The target was an acyl carrier protein from Pseudomonadota, one of a family of small helical proteins that carry acyl intermediates during biosynthesis.

Target sequence: MDVSARKKLVSEYLSKLAGKQDLDDSVDIFETGLVNSLAAIQLISFLEKNFRIKVEIDDLDNANFCSIQAVCNFLERKAVINA

The modelled site spanned helices and adjoining loops, where exposed hydrophobic side chains lay among acidic ones. The binder was a nanobody (VHH) of 126 residues, numbered here sequentially along the chain and not by an antibody scheme.

Starting nanobody sequence: EVQLVESGGGLVQPGGSLRLSCAASGRLFGLLAMAWYRQAPGKGRELVAGILFGGILRYADSVKGRFTISRDNAKNTLYLQMNSLRPEDTAVYYCVAALLRSEDPYSPRYRIFKYWGQGTLVTVSS

A model of the two together, with the target as the first chain:
């Protein structure tokens, strides 16, 4: 899956979780209170299923999940490892 | 505040068994995962076993089939049953919990916090 398609899918999902249209790629969805802990769990499950990756306990870090851009960067790193 | 206290470590001969316990105090709202890590002398910490949200289990390859992680929600306690112990299992074993929590009770700013226990020593030696 190319970078553009990945970002589109992540953007659509995070916008749905946050209940916001046109969510900016860099907005921190946890710090702003747009997403709660249950939604964070749903996000991680979504990523594992749709991108066929394993989220390890060491991956549980705000820098990996806090925004559209952060998630895309994380997926890129996991794809390199799995390649 | 979340605090984790490990117990059950000790000296055991190769082939023996130990059961580690990790008692968690405080409320675990926002719990994403609990896990056991270990650190052998002169080495970094490594994952031994973990339970992710929804009960998904993770094990290091080196312990699969020998170790079993479990959690008692009523007692707020994480367990690690260690069977068929080997000298290379010698390490300090740490309990960790990852929670998505607010930094400030009056702020919606949520972050992932990891809470670590002080560790319990397991020595496997003849």
């Amino acid at each position: 899956m190319d970078v553009s398609a990945r970002k589109k899918l992540v953007s659509e999902y995070l916008s749905k979780l946050a209940g916001k249209q046109d969510l900016d790629d860099s907005v921190d969805i946890f710090e702003t209170g747009l997403v709660n802990s249950l939604a964070a769990i749903q996000l991680i499950s979504f990523l594992e299923k749709n991108f066929r990756i394993k989220v390890e306990i060491d991956d549980l870090d705000n820098a990996n999940f806090c925004s559209i851009q952060a998630v895309c960067n994380f997926l890129e790193r996991k794809a390199v490892i799995n390649a | 505040e979340v605090q984790l206290v490990e117990s059950g470590g000790g000296l055991v001969q190769p082939g023996g068994s130990l059961r580690l316990s990790c008692a968690a105090s405080g409320r675990l709202f926002g719990l994403l995962a609990m896990a056991w890590y270990r650190q052998a002398p002169g080495k970094g910490r490594e994952l031994v076993a973990g339970i992710l949200f929804g009960g998904i289990l993770r094990y290091a390859d080196s312990v699969k089939g020998r170790f079993t992680i479990s959690r008692d929600n009523a007692k707020n306690t994480l367990y690690l049953q260690m069977n068929s112990l080997r000298p290379e299992d010698t390490a300090v074993y740490y309990c960790v919990a990852a929670l998505l929590r607010s930094e400030d009770p009056y702020s919606p700013r949520y972050r992932i916090f990891k809470y670590w226990g002080q560790g319990t020593l397991v020595t496997v030696s003849s």

In the starting model, binder residues A33, A35, Y37 and L52 surrounded target I57, while binder L32 and F53 lay against target I41. Binder R58, in CDR2, formed salt bridges with target E48 and E56. CDR3 covered target F30, E31, G33 and S37, along with the stretch from L60 to N62. Nothing was measured in the laboratory; all structures and changes in binding were computational predictions.

## Variant 1: P108T

The CDR3 substitution P108T left computed binding about the same as in the starting design. Binder P108 had rested against target G33, and the threonine formed a backbone-to-backbone hydrogen bond with that glycine instead. Elsewhere, binder R111 lost its packing against target E31. Replacing proline frees a backbone amide but also loosens a loop, so gains and costs may have cancelled. The starting design remained the current lead.

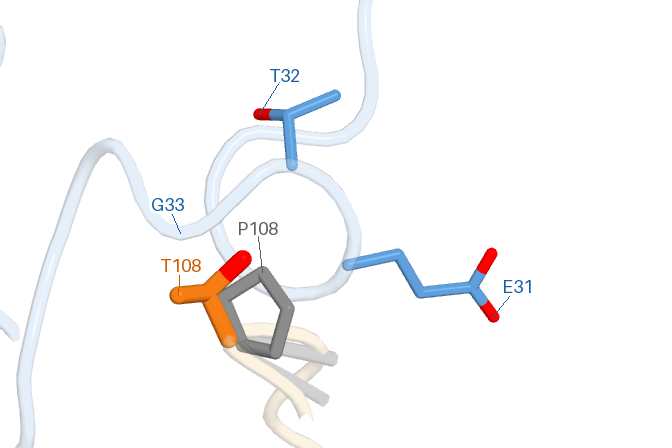
P108T near target E31, T32 and G33, with the old side chain in gray, the new one in orange and target residues in blue. The close-ups each come from a single predicted structure, whose polar contacts are dashed; the text counts only contacts that most of the models share.

## Variant 2: F53H

With F53H in CDR2, computed binding was essentially unchanged. Histidine lay against target I41 and I44 just as phenylalanine had, although binder R111 again lost its packing against target E31. A smaller, more polar ring apparently covered this helical patch adequately. The substitution was not kept.

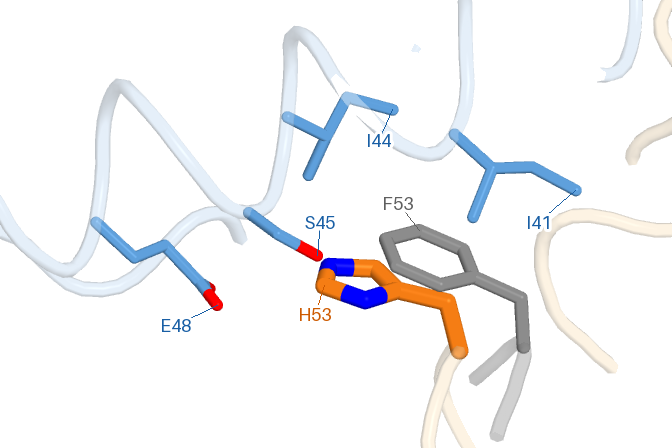
F53H beside target I41, I44, S45 and E48.

## Variant 3: R109Q

R109Q, in CDR3, made no appreciable difference to computed binding and was not carried forward. Both arginine and glutamine leaned on target E31. The arginine had not formed a salt bridge with that glutamate, which may explain why a neutral side chain could stand in for it.

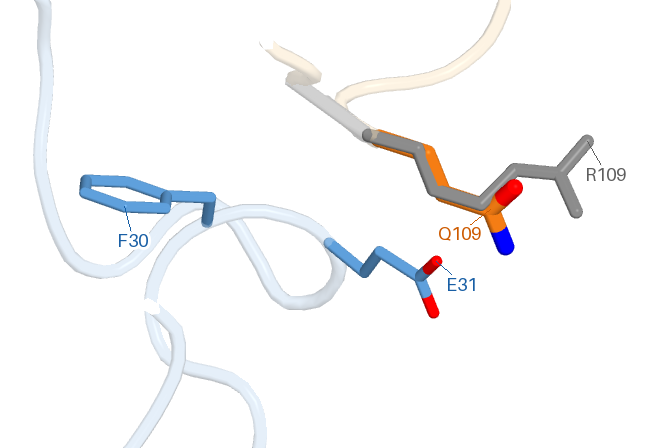
R109Q next to target F30 and E31.

## Variant 4: I112T

Computed binding went down with I112T in CDR3. Binder I112 had nestled against target L60, D61 and N62, with a backbone hydrogen bond to N62. The variant could not be placed reliably on the target, so its contacts were unknown. Threonine keeps the branched shape of isoleucine but is shorter and polar, and it probably offered too little hydrophobic surface beside target L60. Isoleucine was retained.

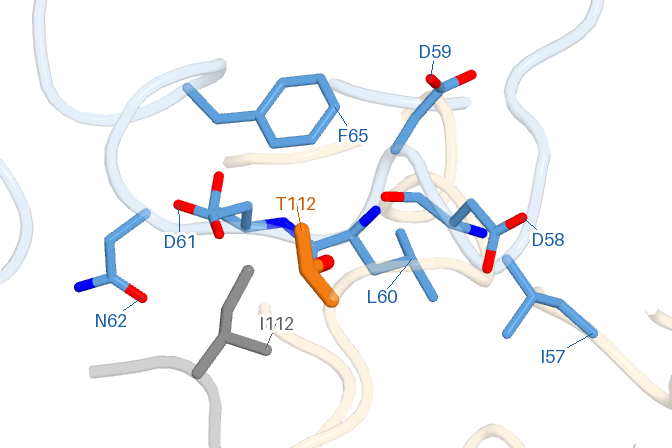
I112T laid onto the earlier design's pose, with target residues including L60, D61, N62 and F65.

## Variant 5: L100F

L100F, also in CDR3, sent computed binding up sharply. Leucine had touched target F30 and S37; phenylalanine kept those contacts and reached target A39 and A40 as well. Binder L32 gained contact with target A40, binder R58 settled against target I57, and the packing of binder Y110 moved from target F30 to S37.

The small alanine side chains plausibly left a shallow surface that a broad aromatic ring could cover more fully than leucine. This variant became the current lead.

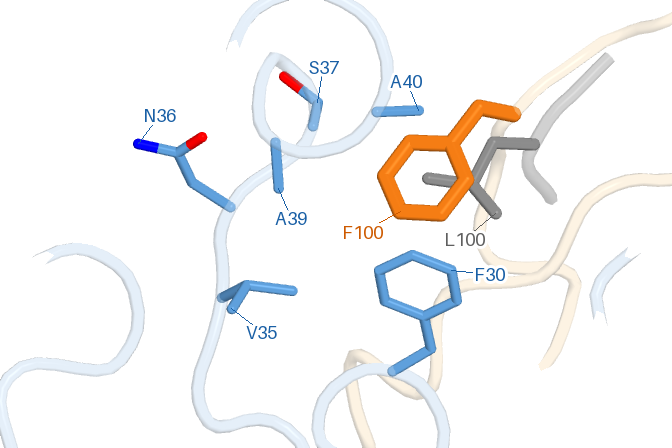
L100F among target F30, V35, N36, S37, A39 and A40.

## Variant 6: E103V

When E103V was added to CDR3 of the L100F lead, computed binding dropped steeply. Binder E103 had made no persistent contact with the target, and the variant yielded no dependable pose, so contacts did not explain the loss. The glutamate may have supported the loop's conformation or suited a solvent-exposed position better than valine. The current lead was unchanged.

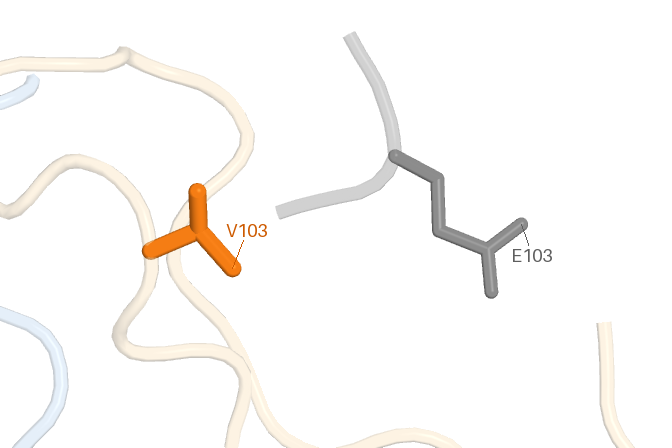
E103V laid onto the earlier design's pose, with no target residue near enough to be drawn.

## Variant 7: A35V

The CDR1 substitution A35V brought computed binding far down and was discarded. Valine touched target I57, as alanine had. Binder F100 gained contact with target N36, but binder L32 left target A40, binder R58 left target I57, and binder R111 lost its salt bridge with target E31. The space around target I57 was probably already snug, so that extra bulk at its base disturbed the fit across the interface.

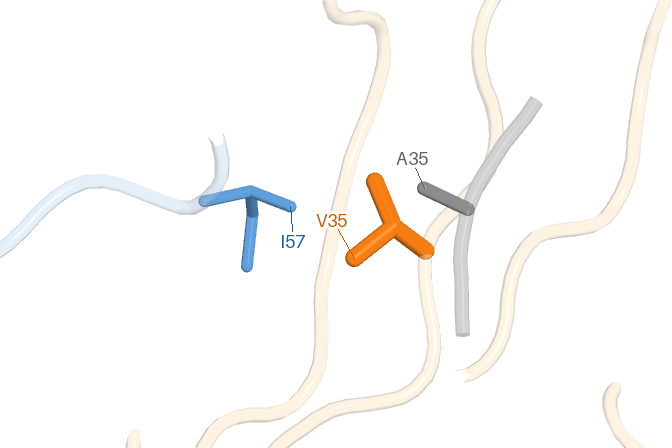
A35V beside target I57.

## Variant 8: R58Y

A large fall in computed binding followed R58Y in CDR2. In the current lead, binder R58 formed a salt bridge with target E56 and lay along target I57. No trustworthy pose emerged with tyrosine. An aromatic ring can pack against isoleucine but cannot supply a positive charge, so the loss of pairing with this acidic loop was a likely cause. Arginine stayed.

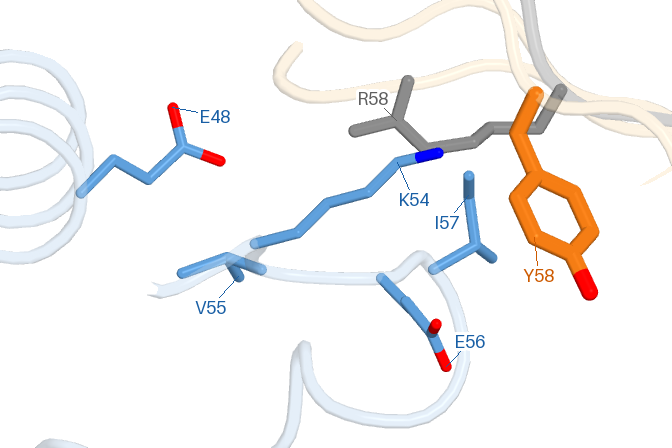
R58Y with target E48, K54, V55, E56 and I57.

## Variant 9: S102P

S102P in CDR3 lowered computed binding and was not adopted. Neither serine nor proline engaged the target consistently. Elsewhere, binder F100 picked up target N36, while binder L32 and R58 lost their contacts with target A40 and I57, respectively. Proline restricts backbone geometry, and it may have acted indirectly by changing how CDR3 seated the nanobody.

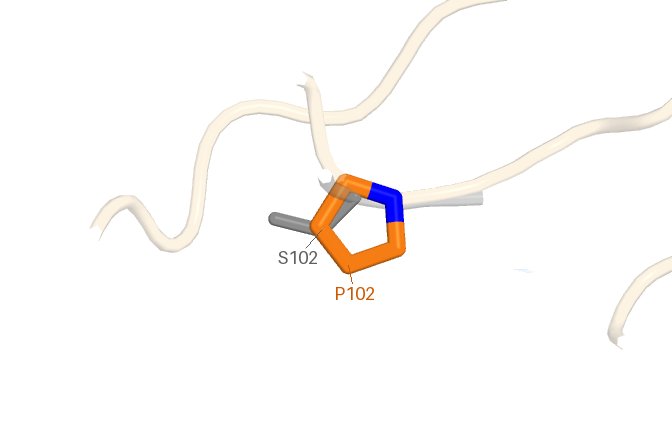
S102P, with no target residue within drawing distance.

## Variant 10: R111N

Computed binding went down markedly with R111N in CDR3. The salt bridge from binder R111 to target E31 gave way to a hydrogen bond from the asparagine to target N62. The pose shifted, and binder L32, R58 and Y110 lost their packing against target A40, I57 and S37, respectively. The long, charged arginine seemed to help fix the nanobody's orientation in a way that a short, neutral amide could not. The L100F design remained the current lead.

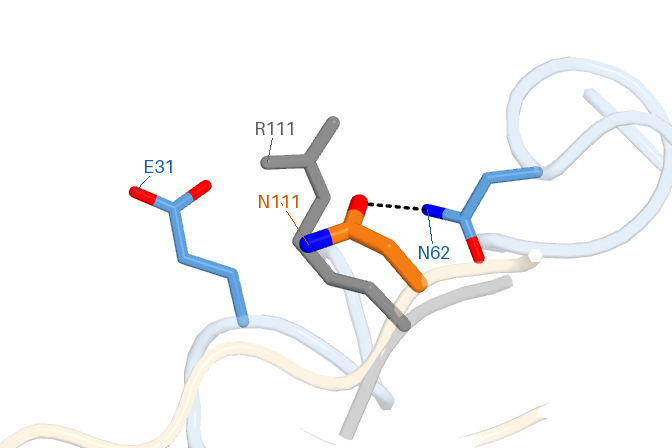
R111N near target E31 and N62.

## Variant 11: L52D

L52D, in CDR2, left computed binding far below that of the current lead and was dropped. Leucine had formed part of the hydrophobic surround of target I57, whereas the aspartate variant could not be positioned with confidence. Burying a carboxylate against isoleucine is costly, and the target's nearby acidic residues may have added repulsion.

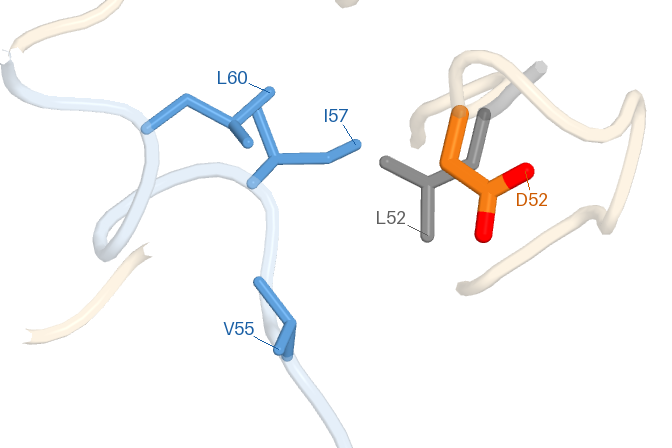
L52D laid onto the earlier design's pose, beside target V55, I57 and L60.

## Variant 12: L52F

At the same position, L52F took computed binding down. Phenylalanine kept the contact with target I57 and added target E56, while binder V96 reached target I57 and binder F100 reached target N36. However, binder L32 parted from target A40 and binder R58 from target I57.

The new contacts evidently did not offset this rearrangement. Together with the larger loss for aspartate, the result suggested that binder position 52 needed a hydrophobic side chain of about leucine's size. Leucine was retained.

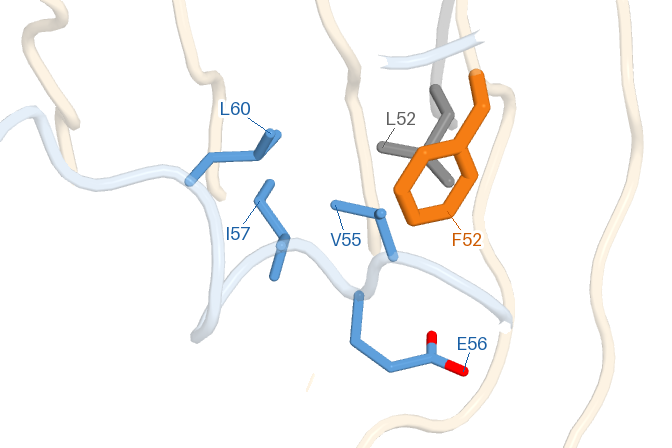
L52F with target V55, E56, I57 and L60.

## Variant 13: G54N

With G54N in CDR2, computed binding went up. Neither glycine nor asparagine held a lasting contact with the target, so the contacts offered no explanation. Asparagine tolerates some of the turn conformations usually taken by glycine while being less flexible, and it may have steadied the loop next to binder L52 and F53. The design carrying L100F and G54N became the current lead.

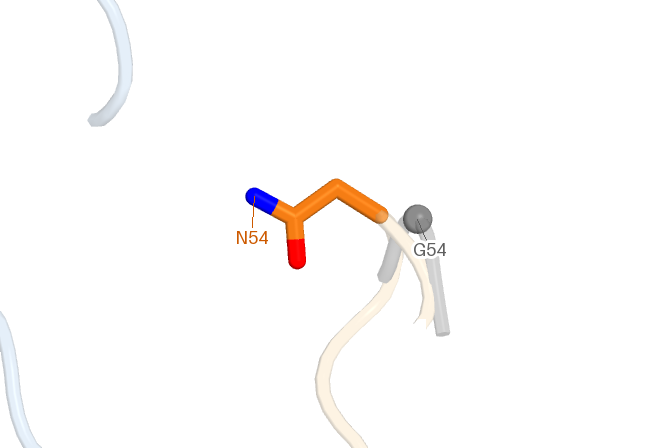
G54N, with no target residue close enough to appear.

## Variant 14: A98I

A98I, at the start of CDR3, raised computed binding. Alanine had only grazed target L60, whereas isoleucine packed against it. Binder R58 also gained packing against target E56, and binder K114 lost its packing against target L60. The larger aliphatic side chain probably filled spare room beside the target leucine and made a more suitable partner for it than lysine. The substitution joined L100F and G54N in the current lead.

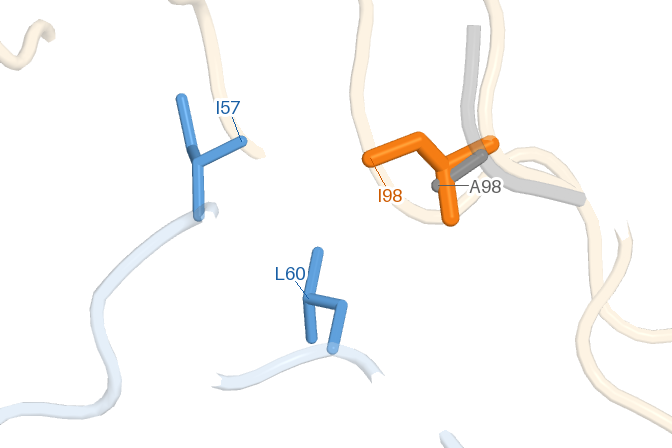
A98I beside target I57 and L60.

## Variant 15: E103V

E103V was introduced into the lead that now carried G54N and A98I, and computed binding went down heavily. The glutamate had no stable target contact, and the valine only brushed target N62. The nanobody shifted, with binder L32, R58 and F100 losing their packing against target A40, E56 and S37, respectively. A large loss in both backgrounds was consistent with an indirect role for binder E103 in shaping CDR3, although the mechanism remained uncertain. Glutamate was kept.

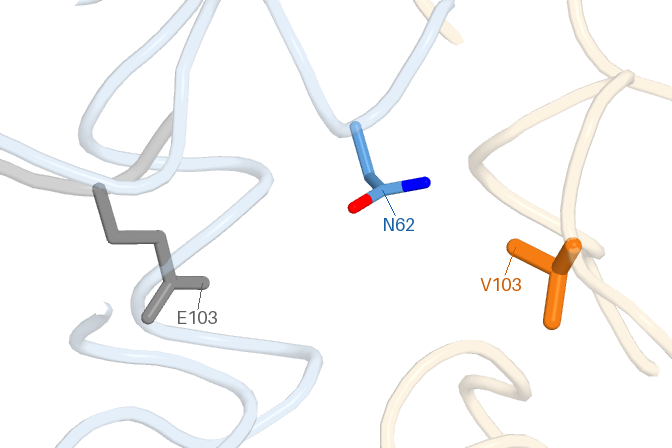
E103V near target N62, with the old binder laid onto the new pose.

## Variant 16: F29S

Computed binding held about level after F29S in CDR1. Neither the phenylalanine nor the serine made sustained contact with the target. Tolerance of so large a change in size and polarity suggested that this side chain contributed little to the modelled interface. The current lead was not replaced.

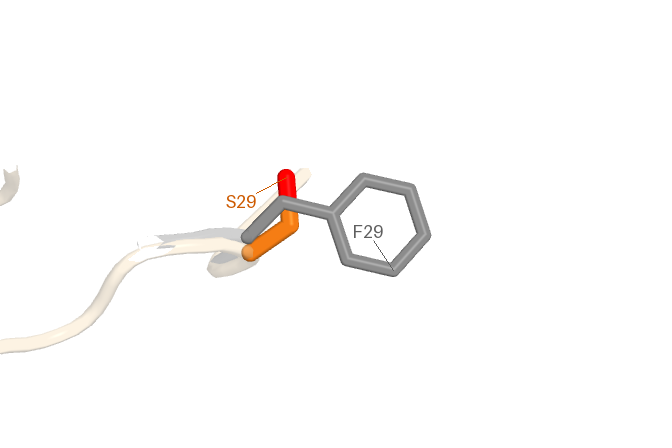
F29S, with no target residue in drawing range.

## Final design and the target's preferences

The best design overall carried G54N, A98I and L100F. Its computed binding was far above that of the starting nanobody, and its interface was predicted with confidence.

Final nanobody sequence: EVQLVESGGGLVQPGGSLRLSCAASGRLFGLLAMAWYRQAPGKGRELVAGILFNGILRYADSVKGRFTISRDNAKNTLYLQMNSLRPEDTAVYYCVAILFRSEDPYSPRYRIFKYWGQGTLVTVSS

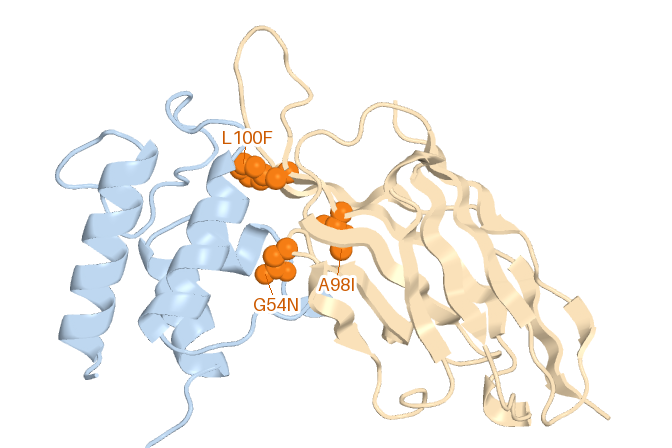
The whole final complex, with the target in pale blue, the binder in pale orange and the side chains introduced by G54N, A98I and L100F as orange spheres.

The predictions favored hydrophobic side chains sized to each part of the site. Added bulk helped where there appeared to be room: an aromatic ring at binder position 100 covered target F30, S37, A39 and A40, and isoleucine at binder position 98 met target L60. Around target I57, the preference was for a small alanine at binder position 35 and leucine at 52, with framework L47 also in contact. Binder position 112 favored isoleucine over threonine against target L60 to N62. On the target helix, binder L32 lay against A40 and I41, and either phenylalanine or histidine at binder position 53 covered target I41 and I44.

For the target's acidic loops, the predictions favored long, positively charged partners. In the final model, binder R58 paired with target E56, and binder R111 with target D28 and E31. Binder Y37 hydrogen-bonded to target D58, and the backbone of binder Y110 to that of target F30, although neither position was varied. Away from direct contact, the preferred binder residues were N54, S102 and E103, while binder positions 29, 108 and 109 tolerated the substitutions tried.

The changes to avoid in the binder, as judged by computed binding, were extra bulk at positions 35 and 52, a negative charge at 52, a smaller polar residue at 112, loss of the arginine at 58 or 111, and proline at 102 or valine at 103.